User: This site on a Bacillota aldo/keto reductase poses a mixed chemical problem: a binder has to satisfy the backbone hydrogen bonds of a strand edge while covering greasy side chains set among charged ones.

The target sequence is: MIGSAIGFGTWQIPDGETAVSAVLTALENGYRHIDTAAAYDNEASVGKAIKKSEIPREDLFITSKVWNTERGYNKTKTAFEKTLAELQLDYLDLYLIHWPANAKQFSNWKELNQNTWRALEELYKAGKIKAIGVSNFLSHHLKPLMENCEIKPMVNQICF

The starting minibinder is: MERYRVYDSDGDRDLTAEELEEFRRENSGAPKYYILPGSPIKERLVAGARQARRGMIVVERLPQ

Modelled complex:
Amino acid sequence: MIGSAIGFGTWQIPDGETAVSAVLTALENGYRHIDTAAAYDNEASVGKAIKKSEIPREDLFITSKVWNTERGYNKTKTAFEKTLAELQLDYLDLYLIHWPANAKQFSNWKELNQNTWRALEELYKAGKIKAIGVSNFLSHHLKPLMENCEIKPMVNQICF
Amino acid sequence: MERYRVYDSDGDRDLTAEELEEFRRENSGAPKYYILPGSPIKERLVAGARQARRGMIVVERLPQ
């Protein structure tokens, strides 16, 4: 149950006809913002629902997120292209780093976040993402990122 | 004292930090888009939050 009471998120919706039906029903009820992520494992179904809806692309706001296993410049670019392909879209409205790399897991966590961000900056400049941001970043993650970026993260998405 | 503006389909509200914490508890599980300083898409996000039927919550820290 992902933000289902307030927004339409796709977390924990099983991929396949269940996810297609749930997303399509939300769109039919007037939702225009779909919040998904690679980690939810249902982007292909989200894409199918968007196509079936026949809602003009410009009327939709589609958010996705790069998962923790795909940090770094090259992996993030590859993950983004997979997300676009599964969603069957030419661009995203918003793309987020799902979680910061942190010092408990990585001694080079600042560089990992910076290199992931560099991939997002490139995709933004190329027009493939209309806005770029982060999710679940605390102040100590944000400060070094913002000091070392060309394009500042535009939002920080926090669910709780 | 930090103050915040919340934008959603119920309208704009200015909250203290304590009120924002209570708002977060009452809306647990709803993604909140915290606008970072200098964001070029603030107007677009705020417009979406005001017009969304549900679930788009935007938060902005107000200057002192």

How does the binder approach it?

Advisor: Its third strand pairs with target Asn156 and Ile158, while its second helix lies against target Phe61 and Ala131. All structures and outcomes here are computed, so each verdict reflects a prediction rather than an assay. Each round mutates the incumbent, the best binder so far.

User: The first round is P37E. Binder Pro37, in a loop, has no consistent target contact. Is the variant affinity-enhancing, affinity-reducing or neutral?

Advisor: Neutral, by prediction. The glutamate only grazes target Met146, probably too little to matter. The starting design remains the incumbent.

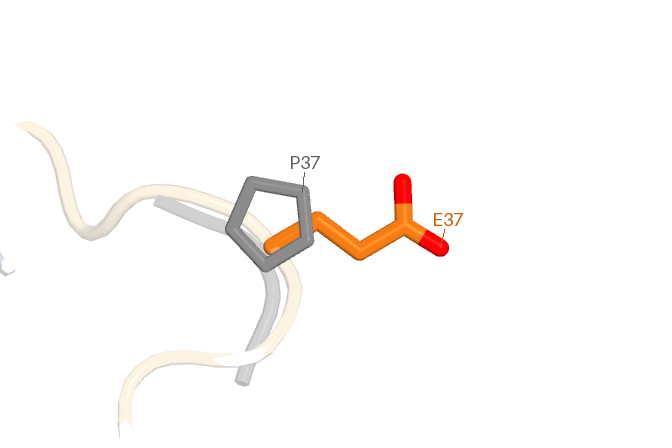
P37E, with no target residue near enough to draw; close-ups show the old side chain in gray, the new in orange and target residues in blue. The close-ups each come from a single predicted structure, whose polar contacts are dashed; the text counts only contacts that most of the models share.

User: Lys32, on the pairing strand, makes a backbone hydrogen bond with target Ile158 and also bonds to the backbone of target Cys159. Is binding gained or reduced with K32A?

Advisor: Gained, in the model, so K32A is kept. Alanine retains the Ile158 pairing, gives up the Cys159 bond and touches target Phe160. Binder Phe23 and Tyr34 also reach that ring, and binder Ala30 pairs with its backbone. Removing the long lysine seems to let Phe160 settle in.

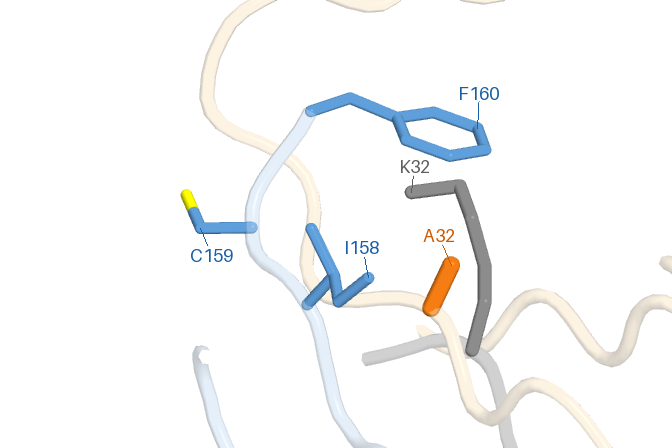
K32A beside target Ile158, Cys159 and Phe160.

User: Now P37E returns together with I41V. Pro37 has no regular partner, while Ile41, in the second helix, touches target Phe61, Leu94, Ala131 and Val155. What does the pair do to the strength of the complex?

Advisor: It is predicted to strengthen it, and both mutations carry forward. Glu37 lies against target Lys152 and Met154, and Val41 keeps contact with Ala131. The smaller residue may seat the helix more comfortably, but I41V is not tried alone, and P37E was neutral on a different background, so neither can take the credit.

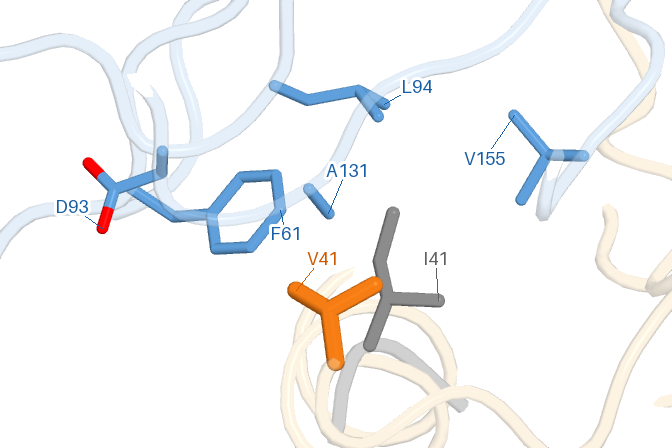
I41V among target Phe61, Leu94, Ala131 and Val155.

User: Pro31, on the pairing strand, rests against target Gln157. Is P31R likely to gain or lose affinity?

Advisor: It is expected to gain, and becomes the incumbent. Arginine keeps the Gln157 contact and forms a salt bridge with target Asp35. That charge pairing is a plausible cause, and losing proline may also suit the strand.

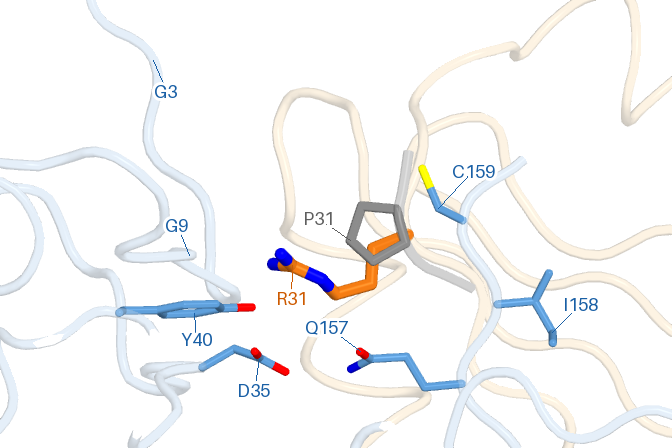
P31R near target Asp35, Tyr40 and Gln157.

User: Binder Tyr33, mid-strand, touches target His33, Leu94, Val155 and Gln157, and hydrogen-bonds to Asp35 and Gln157. Does Y33N bring stronger binding than the incumbent's?

Advisor: No, predicted binding weakens sharply, and Tyr33 stays. Asparagine keeps the Val155 contact and Gln157 bond but loses target His33, Leu94 and Asp35. Binder Arg31 loses its salt bridge too. A short amide apparently cannot replace a ring that covers nonpolar surface and holds out a distant hydroxyl.

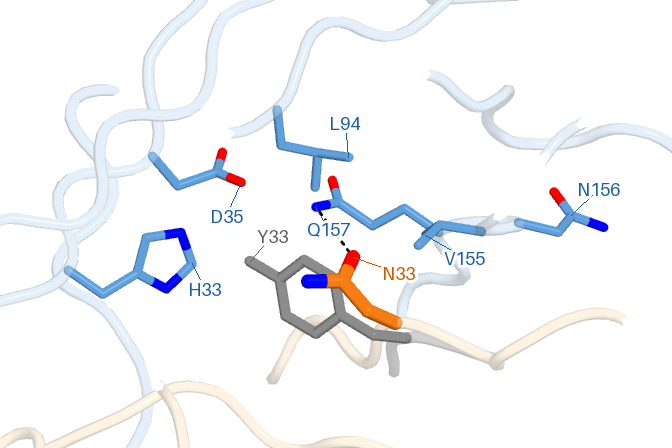
Y33N facing target His33, Asp35, Leu94 and Gln157.

User: How would you classify Y33T, which replaces that same tyrosine and its ring and hydroxyl contacts?

Advisor: Strongly affinity-reducing in the prediction, so it is dropped. Threonine likewise holds only target Val155 and Gln157. It suits strands and has a hydroxyl, which suggests that neither property is enough without tyrosine's size and reach.

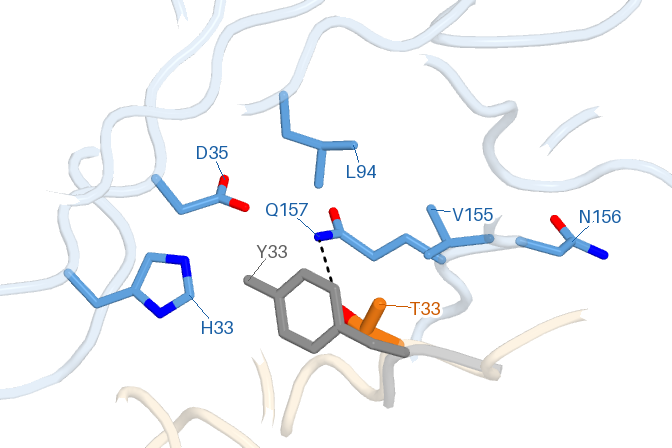
Y33T with target His33, Asp35, Val155 and Gln157.

User: Next come N27S and Y34E together. Asn27, in a loop, skims target Phe160. Tyr34 pairs with the backbone of target Asn156 and lies against Asn156, Ile158 and Phe160. Is binding gained or reduced?

Advisor: Computed binding is reduced, and neither is kept. Ser27 still skims Phe160. Glu34 preserves the backbone pairing but loses the side-chain contacts, and the salt bridge from binder Arg31 disappears. Trading a ring for a charge beside greasy residues is a plausible cost, though this round cannot separate the mutations.

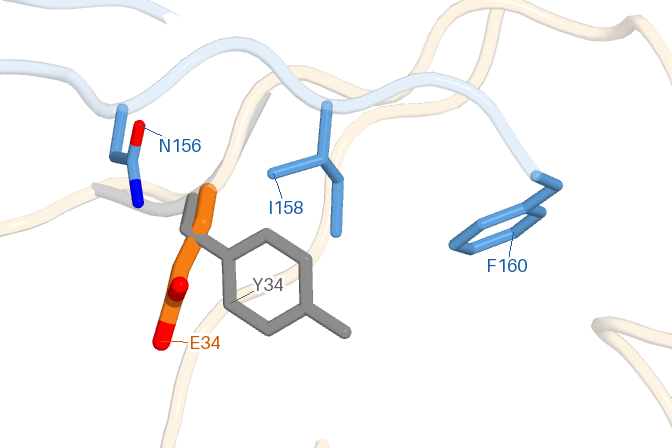
Y34E alongside target Asn156, Ile158 and Phe160.

User: In the incumbent, helix residue Val41 touches target Ala131 and Val155. What does V41T do to the complex?

Advisor: It weakens the modelled complex, so valine stays. Threonine touches target Phe61 and Ala131 but leaves Val155. The two side chains have similar shapes, so the likely penalty is a hydroxyl in nonpolar surroundings.

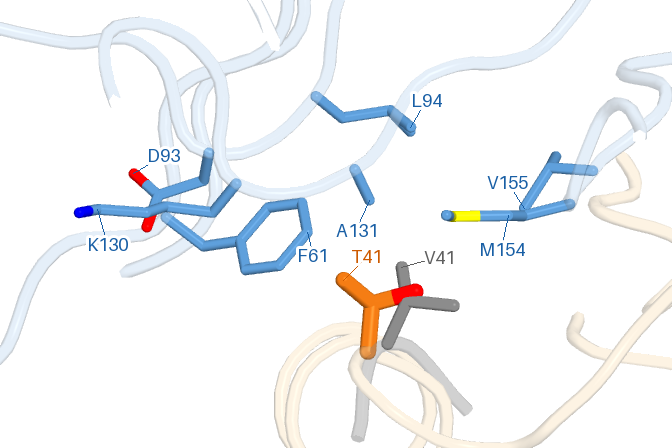
V41T near target Phe61, Ala131 and Val155.

User: Leu36, in the loop after the pairing strand, contacts target Pro153 through Asn156 and makes a backbone hydrogen bond with Met154. Is L36H likely to gain or lose affinity?

Advisor: Likely neither: predicted affinity holds, and the incumbent stands. Histidine only brushes target Pro153 and Met154, and binder Glu37 loses touch with target Lys152. The contacts do not explain why these losses cost so little.

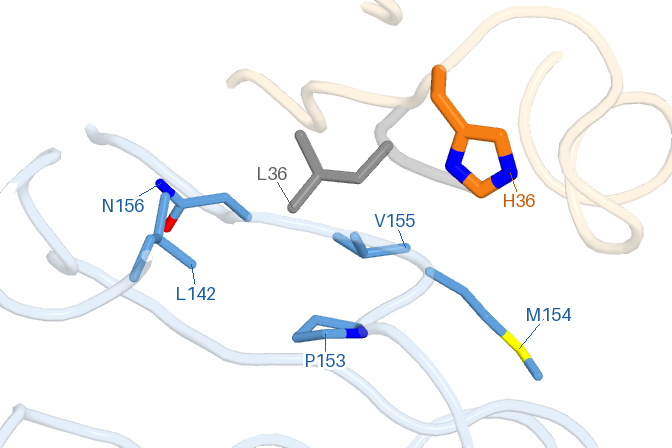
L36H beside target Pro153, Met154, Val155 and Asn156.

User: Leu45, in the second helix, sits against target Phe61. Does L45M bind more strongly than the incumbent?

Advisor: No, binding is predicted to weaken, and leucine remains. Methionine keeps Phe61 and adds target Val155, so the contacts alone do not account for it. Leucine's branched, less flexible shape may simply fit better.

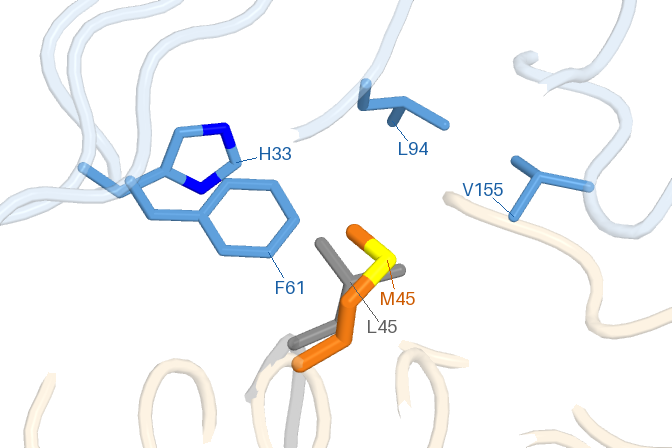
L45M with target Phe61, Leu94 and Val155.

User: Ile57, on the fourth strand, touches target Phe160. Is I57L enhancing, reducing or neutral?

Advisor: Neutral for computed affinity, and it is not adopted. Leucine meets the same ring, which binder Ala30 now touches too. Either hydrophobic isomer seems adequate here.

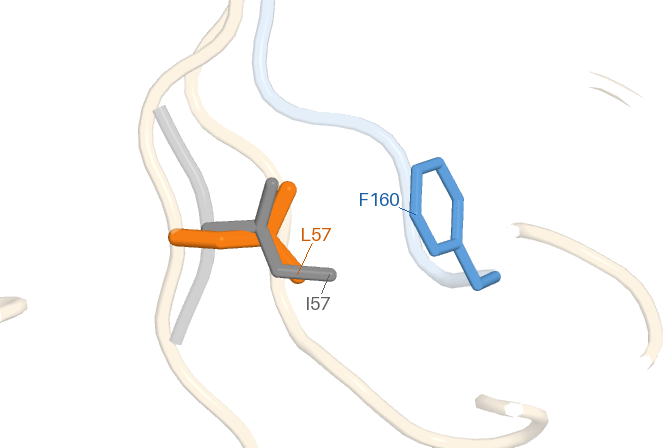
I57L next to target Phe160.

User: Back to Val41, which contacts target Ala131 and Val155. Is binding gained or reduced with V41F?

Advisor: Greatly reduced, by prediction, so it is discarded. The ring touches target Phe61, Leu94, Ala131, Met154 and Val155, while binder Tyr33 loses Val155. It probably crowds a tight space and disturbs its neighbor: touching more residues need not mean fitting better.

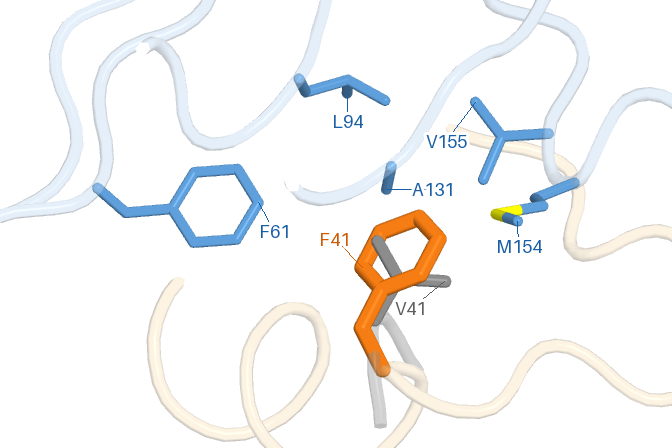
V41F among target Phe61, Leu94, Ala131, Met154 and Val155.

User: Arg24, in the first helix, lies against target Phe160. What does R24V do to the strength of the complex?

Advisor: The model has it weakening, and arginine stays. Valine still touches Phe160, but binder Tyr34 loses contact with target Asn156. Arginine's long side chain may cover the ring better, and valine is less suited to helices.

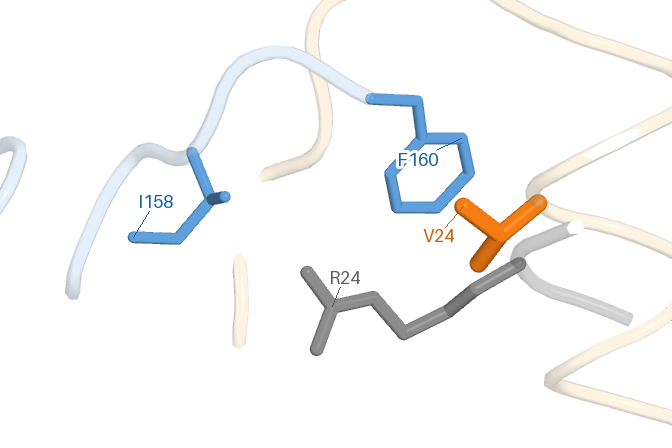
R24V near target Ile158 and Phe160.

User: Gly48, in the second helix, makes no lasting contact with the target. Is G48L likely to gain or lose affinity?

Advisor: It is predicted to gain, and joins the incumbent. Leucine reaches target Arg32, His33 and Phe61. It appears to fill space that glycine leaves empty, and may steady the helix as well.

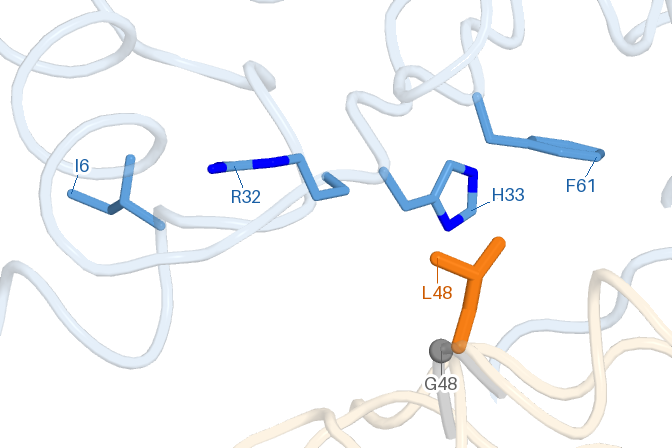
G48L facing target Arg32, His33 and Phe61.

User: Arg53, in a loop, both rests on target Tyr31 and hydrogen-bonds to it. Does R53M bring stronger binding?

Advisor: No, modelled binding roughly matches the incumbent's, which is retained. Methionine keeps the contact without the hydrogen bond, suggesting that this bond adds little.

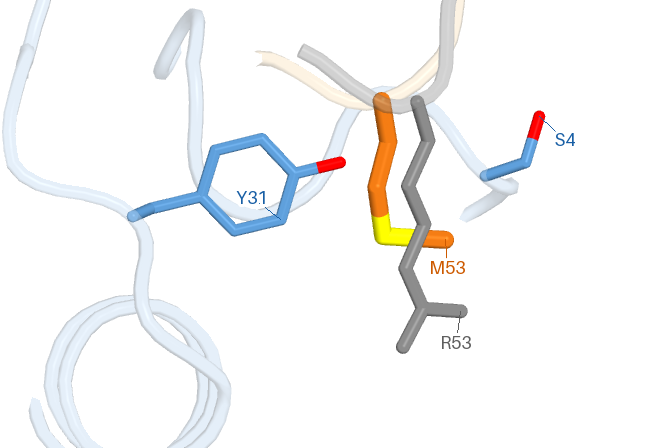
R53M with target Ser4 and Tyr31.

User: Now take G29L with L45P. Gly29, on the pairing strand, lightly touches target Cys159 and Phe160, and helix residue Leu45 contacts target Phe61. How would you classify this variant?

Advisor: As strongly affinity-reducing in the model, so both are dropped. Leu29 finds no stable partner, and Pro45 merely grazes target Val155, leaving Phe61. Binder Val41 also loses Phe61, and Glu37 loses a backbone bond to target Met154. Proline could distort the helix, but G29L may share the blame.

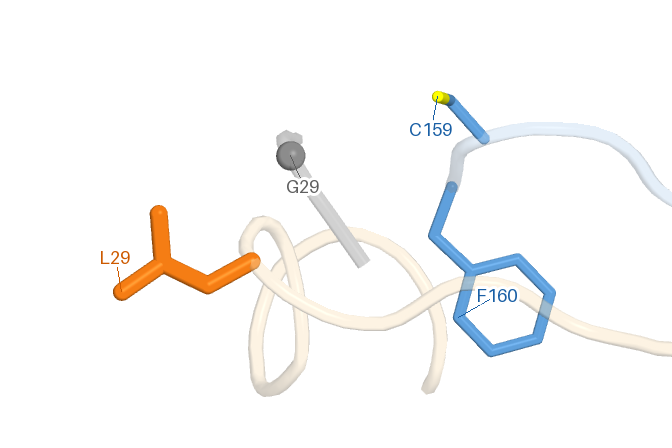
G29L near target Cys159 and Phe160.

User: Which design comes out best overall?

Advisor: The one carrying P31R, K32A, P37E, I41V and G48L. It is predicted to bind far better than the start, with a confidently modelled interface.

Its sequence is: MERYRVYDSDGDRDLTAEELEEFRRENSGARAYYILEGSPVKERLVALARQARRGMIVVERLPQ

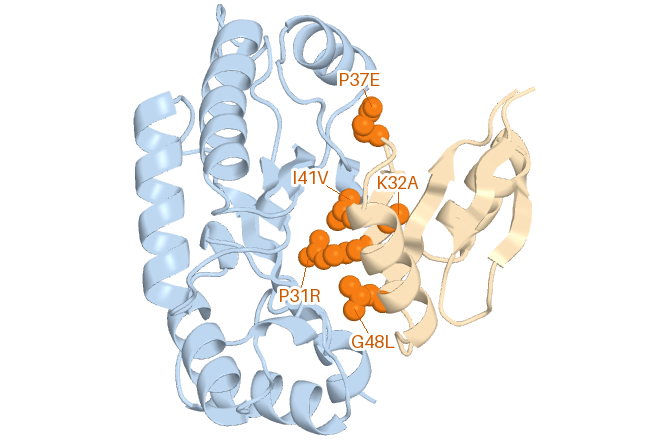
The final complex, with the target in pale blue, the binder in pale orange and side chains that differ from the start as orange spheres.

User: What does this target want from a binder?

Advisor: The predictions favor a continuous run of backbone pairing, with binder positions 30, 32, 34 and 36 meeting target Phe160, Ile158, Asn156 and Met154. Along it, they favor Arg31 for target Asp35, a small Ala32 beside target Phe160, and Tyr33 to cover target His33 and Leu94 while bonding to Asp35 and Gln157. Binder Tyr34 also looks worth keeping, though it is changed only in a pair, and Arg24 is preferred over valine against target Phe160.

On the second helix, the predictions favor fitted hydrophobic side chains around target Phe61: a compact valine at 41 and leucines at 45 and 48. Binder positions 36, 53 and 57 tolerate the substitutions tried. What the predictions advise avoiding is a short polar residue at 33, a hydroxyl or bulky ring at 41, methionine at 45 and, on the less direct evidence of paired mutations, glutamate at 34 or proline at 45.